# Reading the interface of a minibinder for Immunity protein 26

The target is Immunity protein 26 from Bacillota, and the sequence used here may represent one domain of it. Its binding site consists mostly of loops, with some helical and strand residues, and mixes hydrophobic side chains with charged groups and exposed backbone.

Target sequence: MNLHLIQIKRSNKRPKAGDIFVVQPMEGIYYYGKVIYEKTYSIYEMFNDFPLIYIYDHTTNKLCMPQTLDKILIAPLLTNYTPWSRRYFYTIGNIPVTDAEKQLDCGFKAYSILDSKHEDPFYRDIHGERIDYTPKYGAPFGLHSYKGINYELCRALNIED

Starting minibinder, 63 residues: SRKELIAVLLMNLIFAYPDDTDPKALRRFLAKFGVSEEEAKEVVRELKPEAREAFLRYFPGYA

Computed backbone of the complex, before any changes:
Amino acid sequence: MNLHLIQIKRSNKRPKAGDIFVVQPMEGIYYYGKVIYEKTYSIYEMFNDFPLIYIYDHTTNKLCMPQTLDKILIAPLLTNYTPWSRRYFYTIGNIPVTDAEKQLDCGFKAYSILDSKHEDPFYRDIHGERIDYTPKYGAPFGLHSYKGINYELCRALNIED
Amino acid sequence: SRKELIAVLLMNLIFAYPDDTDPKALRRFLAKFGVSEEEAKEVVRELKPEAREAFLRYFPGYA
Repeated sequence: MNLHLIQIKRSNKRPKAGDIFVVQPMEGIYYYGKVIYEKTYSIYEMFNDFPLIYIYDHTTNKLCMPQTLDKILIAPLLTNYTPWSRRYFYTIGNIPVTDAEKQLDCGFKAYSILDSKHEDPFYRDIHGERIDYTPKYGAPFGLHSYKGINYELCRALNIED
Repeated sequence: SRKELIAVLLMNLIFAYPDDTDPKALRRFLAKFGVSEEEAKEVVRELKPEAREAFLRYFPGYA
């Protein structure tokens, strides 16, 4: 998939819990995300110390703080810092993470990559432990970069090459 | 299992660090997690066909 995300501004600080960031999947159209945990723990060591985010189903034509953040577009996503350092996520404020956000019924959607001993898809919790149920919100398992964010956001918004 | 851990590591490398296709970077990354090049090649051979093809597009020397 081609890179559709449009750069905004560089964010020079590491993301913190409650940070609200803007992402621009189309010219002049802004979506909003929130850092839920600035560092997550995973049973997969390579995922440790990276932020977990939600992207909300709220869009505007102005680069400003959103009035509401209640409908989930994508959750949960584990990301490295490249979306901020490459100017695709622009942090515009901070709203403390709520208990409802921490308790969101979400998990990582995964597929078998070696053999077919598992039924596909299966789900993992935010710590990477396999779970037996399907969460309300499932997003792809793995550590994303700005290219992974581009892919997932474009898929969610039906943006094609 | 260790094979699954390595498989997850390999597949997420190409998503998390898409600008880093240097084989030296891959070897350093594997060494960070105690994975030898030989173990990684063994796991690549055992990947499902679509996953193996995707990884080998980035790192053909692991065929």

All structures and binding outcomes here come from computed models of the target with its binder, and none has been measured.

At the start, the binder's first helix lies along target Tyr44, Met46, Phe47 and Leu143. Just beyond it, binder Asp19 pairs with target Arg86 and Lys147, while binder Lys48 rests against the target loop from Ser112 to Asp115. Each mutant below is made from the incumbent, the best design so far, and compared with it. Every swap is in the binder.

## 1. Position 3

Should tyrosine in place of Lys3 be avoided?

Result: Not necessarily; it is predicted to be neutral. This residue in the first helix only grazes target Leu114, as either lysine or tyrosine. Trading a charge for an aromatic ring probably matters little so near the edge of the interface. The starting design remains the incumbent.

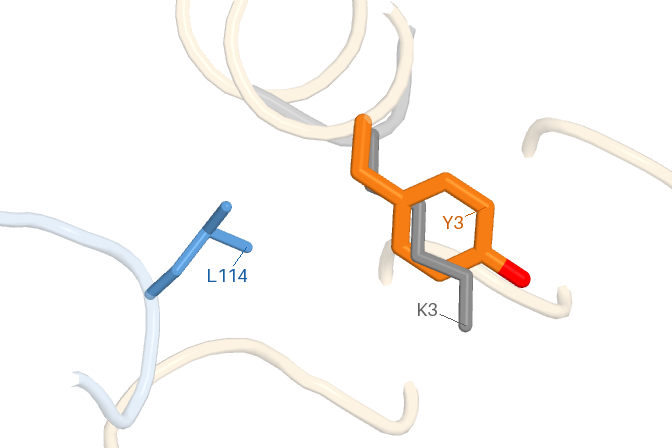
Tyrosine in place of Lys3 near target Leu114, with the old side chain gray, the new one orange and the target residue blue. The close-ups each come from a single predicted structure, whose polar contacts are dashed; some don't hold up in repeat predictions, and the text doesn't count them.

## 2. Position 43

With methionine in place of Val43, does the binder become less sticky toward the target?

Result: Yes, it is predicted to be less sticky, so Val43 stays. Both side chains sit in the third helix and just brush target Leu114, so the contacts do not explain the decline. The longer methionine may fit less well within the binder itself.

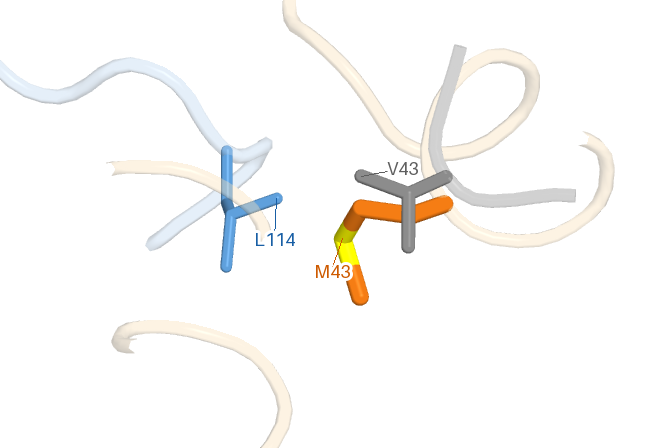
Methionine in place of Val43, shown with target Leu114.

## 3. Position 5

Is binding gained or reduced with valine in place of Leu5?

Result: Neither; predicted binding is essentially unchanged. From the first helix, valine rests against target Tyr44 as leucine does. The shorter hydrophobic side chain seems sufficient for that contact but offers nothing new, and the incumbent stands.

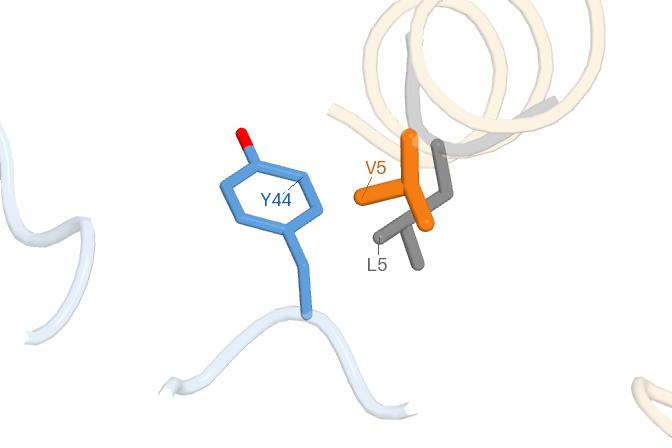
Valine in place of Leu5, shown with target Tyr44.

## 4. Position 5 again

Where does the mutant with arginine in place of Leu5 stand relative to the incumbent?

Result: Ahead, in predicted binding. Where leucine lay against target Tyr44, arginine donates a hydrogen bond to the backbone of target Ile43. Binder Glu4 now packs against and hydrogen-bonds to target Tyr44, although binder Val8 loses its contact with target Phe141.

Since valine made no difference here, the benefit plausibly comes from arginine's long reach and polar tip, which can engage a backbone carbonyl. Arg5 is carried forward.

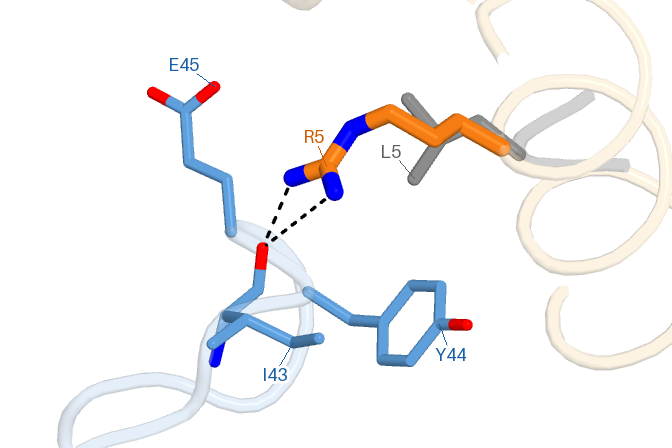
Arginine in place of Leu5, shown with target Ile43, Tyr44 and Glu45.

## 5. Positions 8 and 48

Compare the incumbent with a mutant carrying alanine in place of Val8 and phenylalanine in place of Lys48: which binds more tightly?

Result: The incumbent, by a large predicted margin. Its Val8, in the first helix, nestles against target Tyr44 and Phe47. Its loop residue Lys48 lies along target Ser112 to Asp115, with a backbone hydrogen bond to Ile113 and a salt bridge to Asp120.

The mutant cannot be placed reliably on the target, so its contacts are unknown. Lost hydrophobic bulk, lost charge or both could be responsible. Neither swap is kept.

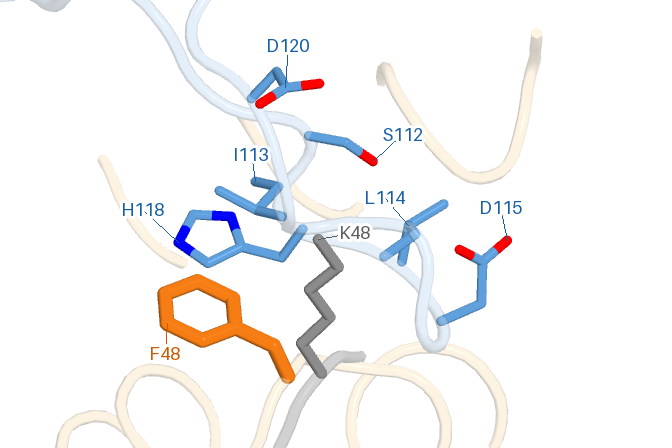
Phenylalanine in place of Lys48, shown with target Ser112 to Asp115, His118 and Asp120.

## 6. Position 16

Would isoleucine in place of Ala16 be expected to raise or lower binding?

Result: Lower it, most likely. At the end of the first helix, alanine fits against target Leu143 while its backbone hydrogen-bonds to target Asn80. Isoleucine only skims Leu143. Nearby, binder Pro18 loses target Lys147, and binder Asp19 loses its bonds to target Arg86 and Tyr146. The branched side chain may be too bulky to let the following loop settle. Ala16 stays.

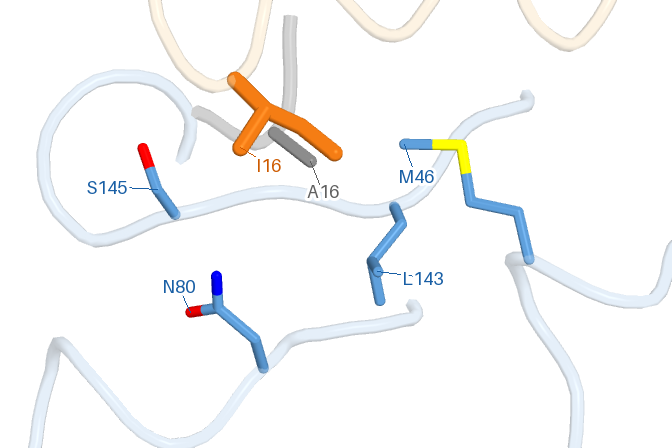
Isoleucine in place of Ala16, shown with target Met46, Asn80, Leu143 and Ser145.

## 7. Positions 3 and 15

Should tyrosine in place of Lys3, together with tryptophan in place of Phe15, be avoided?

Result: Not necessarily; the pair is neutral in the predictions. Late in the first helix, tryptophan keeps phenylalanine's contact with target His144 and also reaches target Gly148 and Tyr151. Binder Val8 regains target Phe141, while tyrosine touches target Leu114 more lightly than this incumbent's Lys3 does. A broader contact surface need not improve a design, and neither swap is adopted.

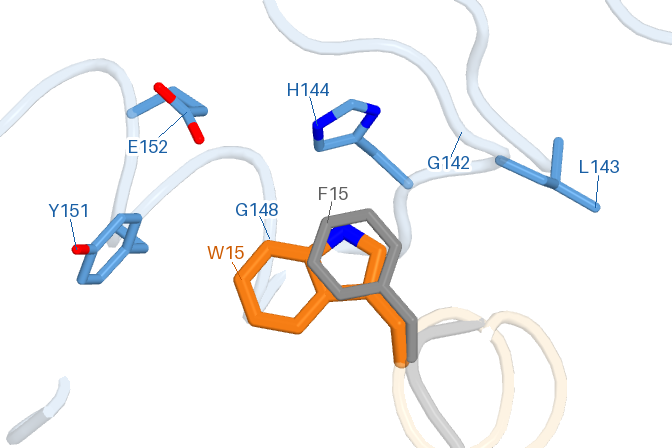
Tryptophan in place of Phe15, with target residues including His144, Gly148 and Tyr151.

## 8. Position 17

With leucine in place of Tyr17, does the binder lose some of its grip?

Result: Yes, its predicted grip weakens. The loop tyrosine lightly touches target Phe50, Asn80 and Leu143, whereas leucine grazes target Ser145 and Lys147. Binder Asp19 gains packing against target Lys147 but loses its bonds to target Arg86 and Tyr146, and binder Pro18 no longer rests on that lysine. Tyr17, which stays, may help by holding its neighbours in position.

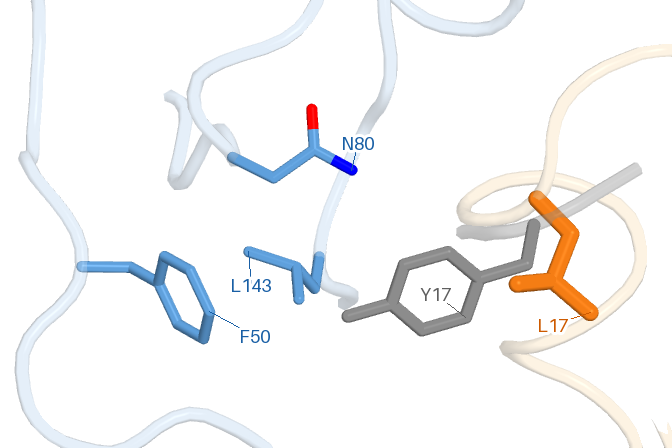
Leucine in place of Tyr17, shown with target Phe50, Asn80 and Leu143.

## 9. Positions 16 and 33

Is binding gained or reduced with lysine in place of Ala16 and valine in place of Phe33?

Result: Greatly reduced, the models predict. Lysine exchanges alanine's target partners, Asn80 and Leu143, for His144, Ser145 and a salt bridge with Glu152. In the second helix, Phe33 covers target Glu45 and Met46, but valine finds no stable contact.

Binder Glu4 also lets go of target Tyr44, although binder Val8 and Tyr17 gain contacts. Uncovering the methionine and crowding position 16 are both plausible causes, and this mutant cannot separate them. Both swaps are dropped.

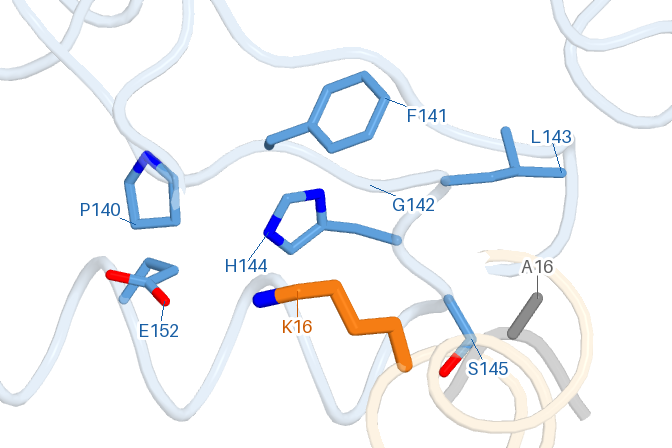
Lysine in place of Ala16, with target residues including Leu143, His144, Ser145 and Glu152.

## 10. Position 15

Where does the mutant with asparagine in place of Phe15 stand against the incumbent?

Result: Ahead, with stronger predicted binding. Phenylalanine's packing against target His144 gives way to a hydrogen bond from the binder backbone to target Ser145, and binder Val8 regains target Phe141. The starting design made that bond with phenylalanine, so it does not require asparagine. Removing the ring may simply help this helix seat itself. Asn15 joins Arg5 in the incumbent.

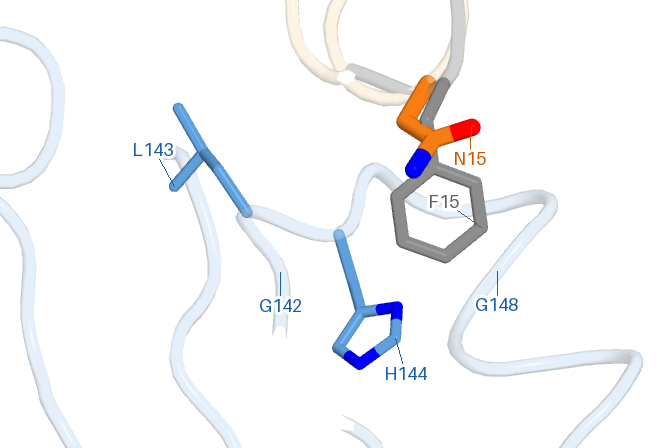
Asparagine in place of Phe15, shown with target Gly142, Leu143, His144 and Gly148.

## 11. Positions 47 and 51

Which binds more tightly, the incumbent or a mutant with methionine in place of Leu47 and phenylalanine in place of Ala51?

Result: The mutant, according to the prediction. Leu47, in a loop, and Ala51, in the fourth helix, hardly reach target Ile113, whereas both replacements press against it. A flexible methionine and a broad ring probably shield this hydrophobic side chain from water more fully. Neither swap can take the credit alone, and both are carried forward.

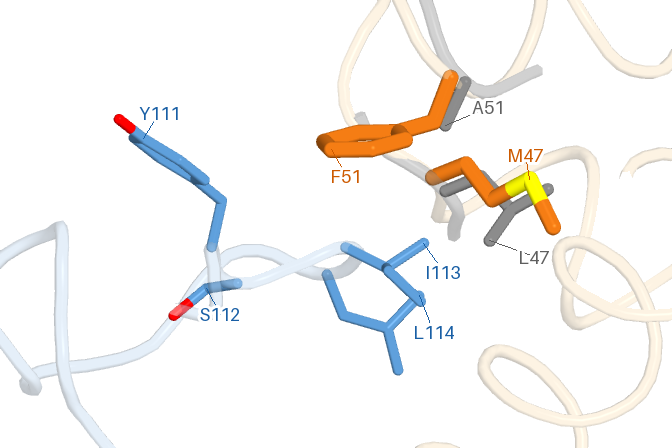
Methionine in place of Leu47 and phenylalanine in place of Ala51, shown with target Tyr111 to Leu114.

## 12. Position 4

Would valine in place of Glu4 be expected to raise or lower binding?

Result: Neither; predicted binding stays about level. From the first helix, glutamate hydrogen-bonds to target Tyr44 and forms a salt bridge with target Arg124, while valine merely brushes target Leu114. Those polar bonds may bring little net benefit because water competes for the same groups. The incumbent keeps Glu4.

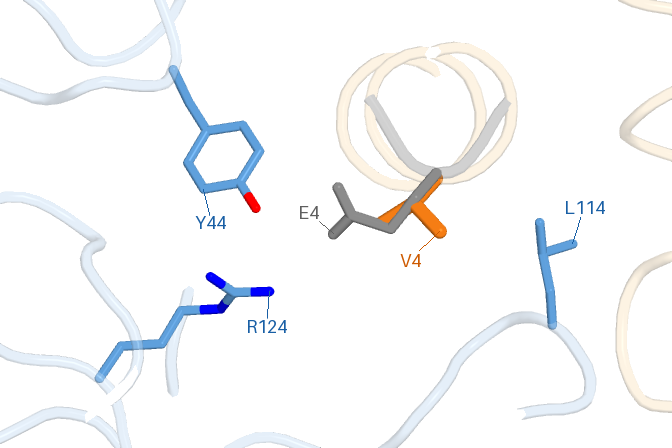
Valine in place of Glu4, shown with target Tyr44, Leu114 and Arg124.

## 13. Position 48

Should tryptophan in place of Lys48 be avoided?

Result: Yes, predicted binding drops. Tryptophan preserves the backbone bond to target Ile113, lies along target Ile113 to Asp115 and adds a hydrogen bond to the backbone of target Leu114. However, it gives up lysine's contact with target Ser112 and salt bridge to target Asp120. A slender, positive side chain appears to suit this acidic loop better, and Lys48 stays.

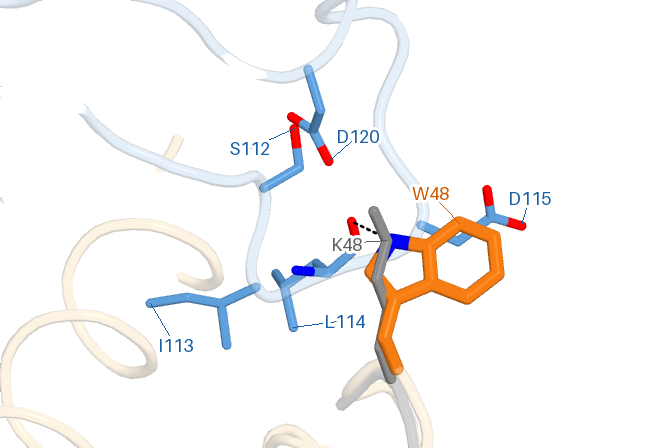
Tryptophan in place of Lys48, shown with target Ser112 to Asp115 and Asp120.

## 14. Position 15 again

With leucine in place of Asn15, does the binder become less sticky?

Result: No, it is modelled as about equally sticky. Leucine keeps the backbone bond to target Ser145 and adds packing along target Gly142 to His144, while binder Ala16 gains a backbone bond to target Leu143. Polar asparagine and nonpolar leucine fare alike, which suggests that moderate size matters more here than polarity. Asn15 is retained.

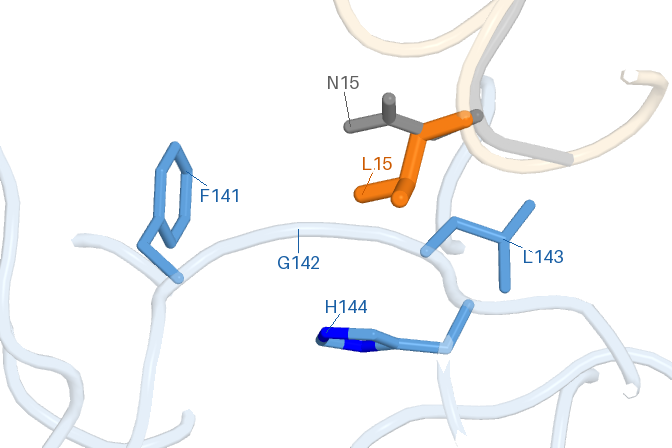
Leucine in place of Asn15, shown with target Phe141 to His144.

## 15. Positions 9 and 12

Is binding gained or reduced with tryptophan in place of Leu9 and valine in place of Asn12?

Result: Reduced, by prediction. Both positions in the first helix still touch target Met46, and valine also meets target Phe47 and Leu143. Its side chain, however, cannot make asparagine's hydrogen bond to the Leu143 backbone, and binder Lys48 loses its packing against target Ile113. The missing bond is a plausible cause, though tryptophan's bulk could also contribute. Neither swap is kept.

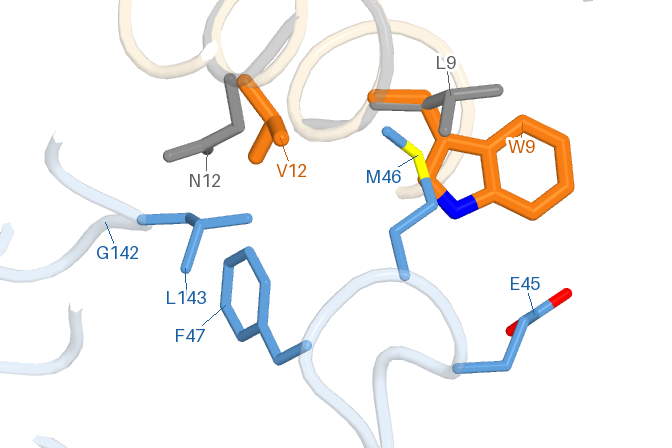
Tryptophan in place of Leu9 and valine in place of Asn12, with target residues including Met46, Phe47 and Leu143.

## 16. Positions 43 and 46

Where does a mutant with phenylalanine in place of Val43 and tryptophan in place of Glu46 stand?

Result: Far behind the incumbent in predicted binding. Before and after, both positions in the third helix only graze target Leu114, with position 46 also skimming target Asp115. These contacts do not explain the drop. Elsewhere, binder Phe29 loses target Met46, hinting that one or both large rings disturb the arrangement of the binder's helices. The incumbent stands.

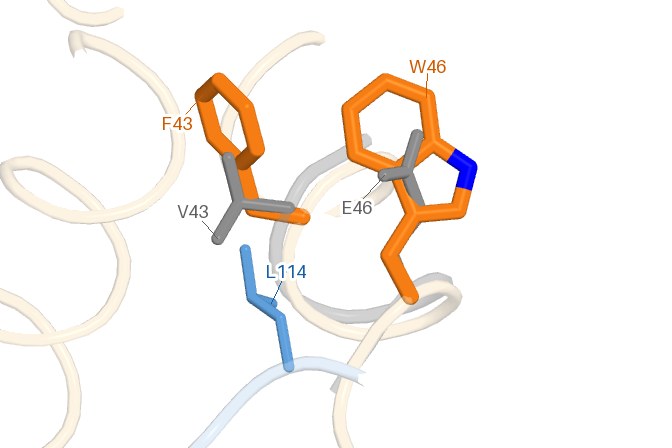
Phenylalanine in place of Val43 and tryptophan in place of Glu46, shown with target Leu114.

## 17. Positions 46 and 51

Compare the incumbent with a mutant carrying lysine in place of Glu46 and tyrosine in place of Phe51: which binds more tightly?

Result: Neither; they look equivalent in the models. Despite its reversed charge, position 46 stays on the fringe of target Leu114 and Asp115. Tyrosine covers target Ile113 as phenylalanine does, so either ring seems to serve. Glu46 and Phe51 remain.

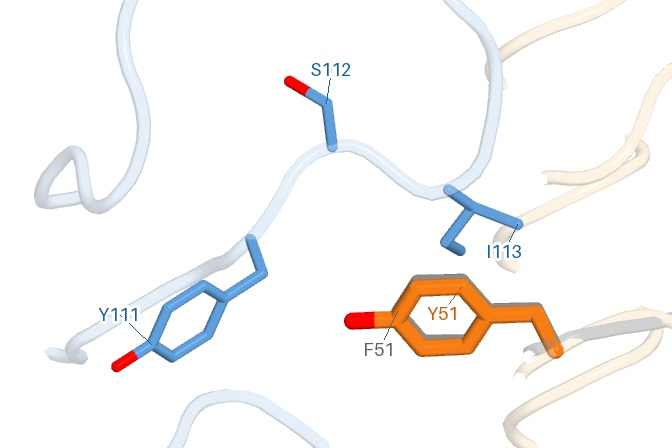
Tyrosine in place of Phe51, shown with target Tyr111, Ser112 and Ile113.

## 18. Position 46

Would valine in place of Glu46 be expected to raise or lower binding?

Result: Neither; binding is expected to stay much the same. Valine, like glutamate, makes only glancing contact with target Leu114 and Asp115. This position apparently needs no particular charge, and the incumbent is unchanged.

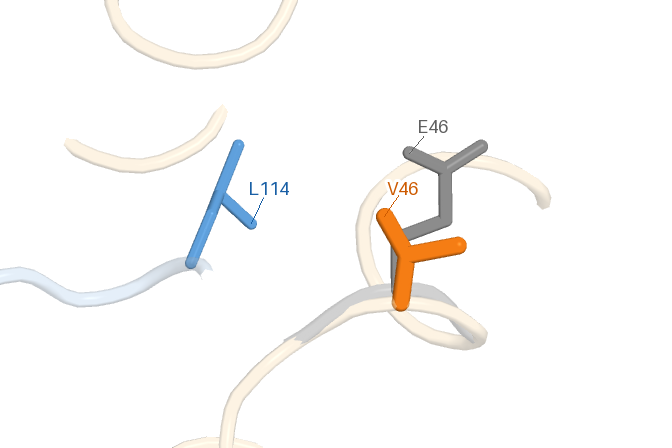
Valine in place of Glu46, shown with target Leu114.

## 19. Position 3 again

Should arginine in place of Lys3 be avoided?

Result: Not necessarily; its predicted effect is neutral. Arginine preserves the positive charge and, like lysine, scarcely reaches target Leu114. As with tyrosine, the position seems too peripheral to matter much. Lys3 stays.

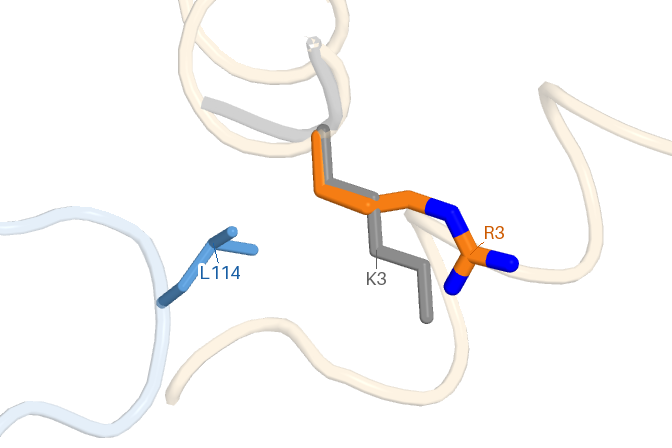
Arginine in place of Lys3, shown with target Leu114.

## What this target wants from a binder

The best design is mutant 11, which carries Arg5, Asn15, Met47 and Phe51. Its interface is modelled with confidence, and it ranks far above the start in predicted binding.

Final sequence: SRKERIAVLLMNLINAYPDDTDPKALRRFLAKFGVSEEEAKEVVREMKPEFREAFLRYFPGYA

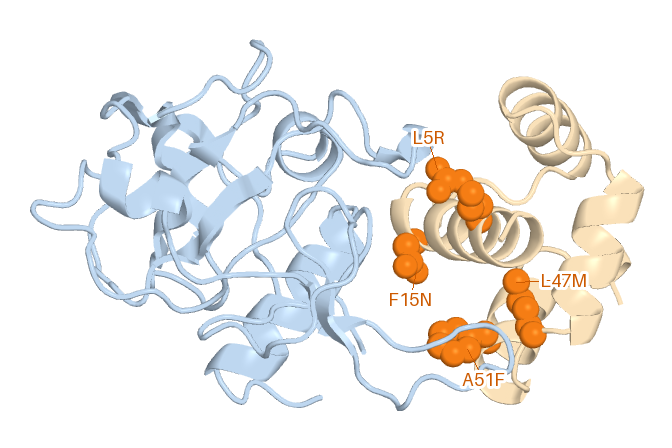
The whole final complex, with the target pale blue, the binder pale orange and the side chains that differ from the start as orange spheres.

The predictions favor hydrophobic cover for target Tyr44 and Met46, supplied by binder Val8, Leu9, Phe29 and Phe33. Beside these, polar side chains reach the target's backbone: binder Arg5 at Ile43, and binder Asn12 at Leu143. The case for Val8, Leu9, Asn12 and Phe33 rests on contacts and paired swaps, and that for Phe29 on contacts alone.

Where the binder's first helix ends, the models prefer a moderately sized asparagine or leucine at 15, a small alanine at 16 and tyrosine at 17. The latter two appear to keep binder Asp19 engaged with target Arg86 and Tyr146. Around target Ile113, they favor binder Met47 together with an aromatic ring at 51, plus Lys48 to pair with target Asp120.

Binder positions 3 and 4 tolerate the swaps tried, and 46 accepts lysine or valine. The predictions argue against adding bulk at 16 or 43, putting leucine at 17, or exchanging the positive charge at 48 for an aromatic ring.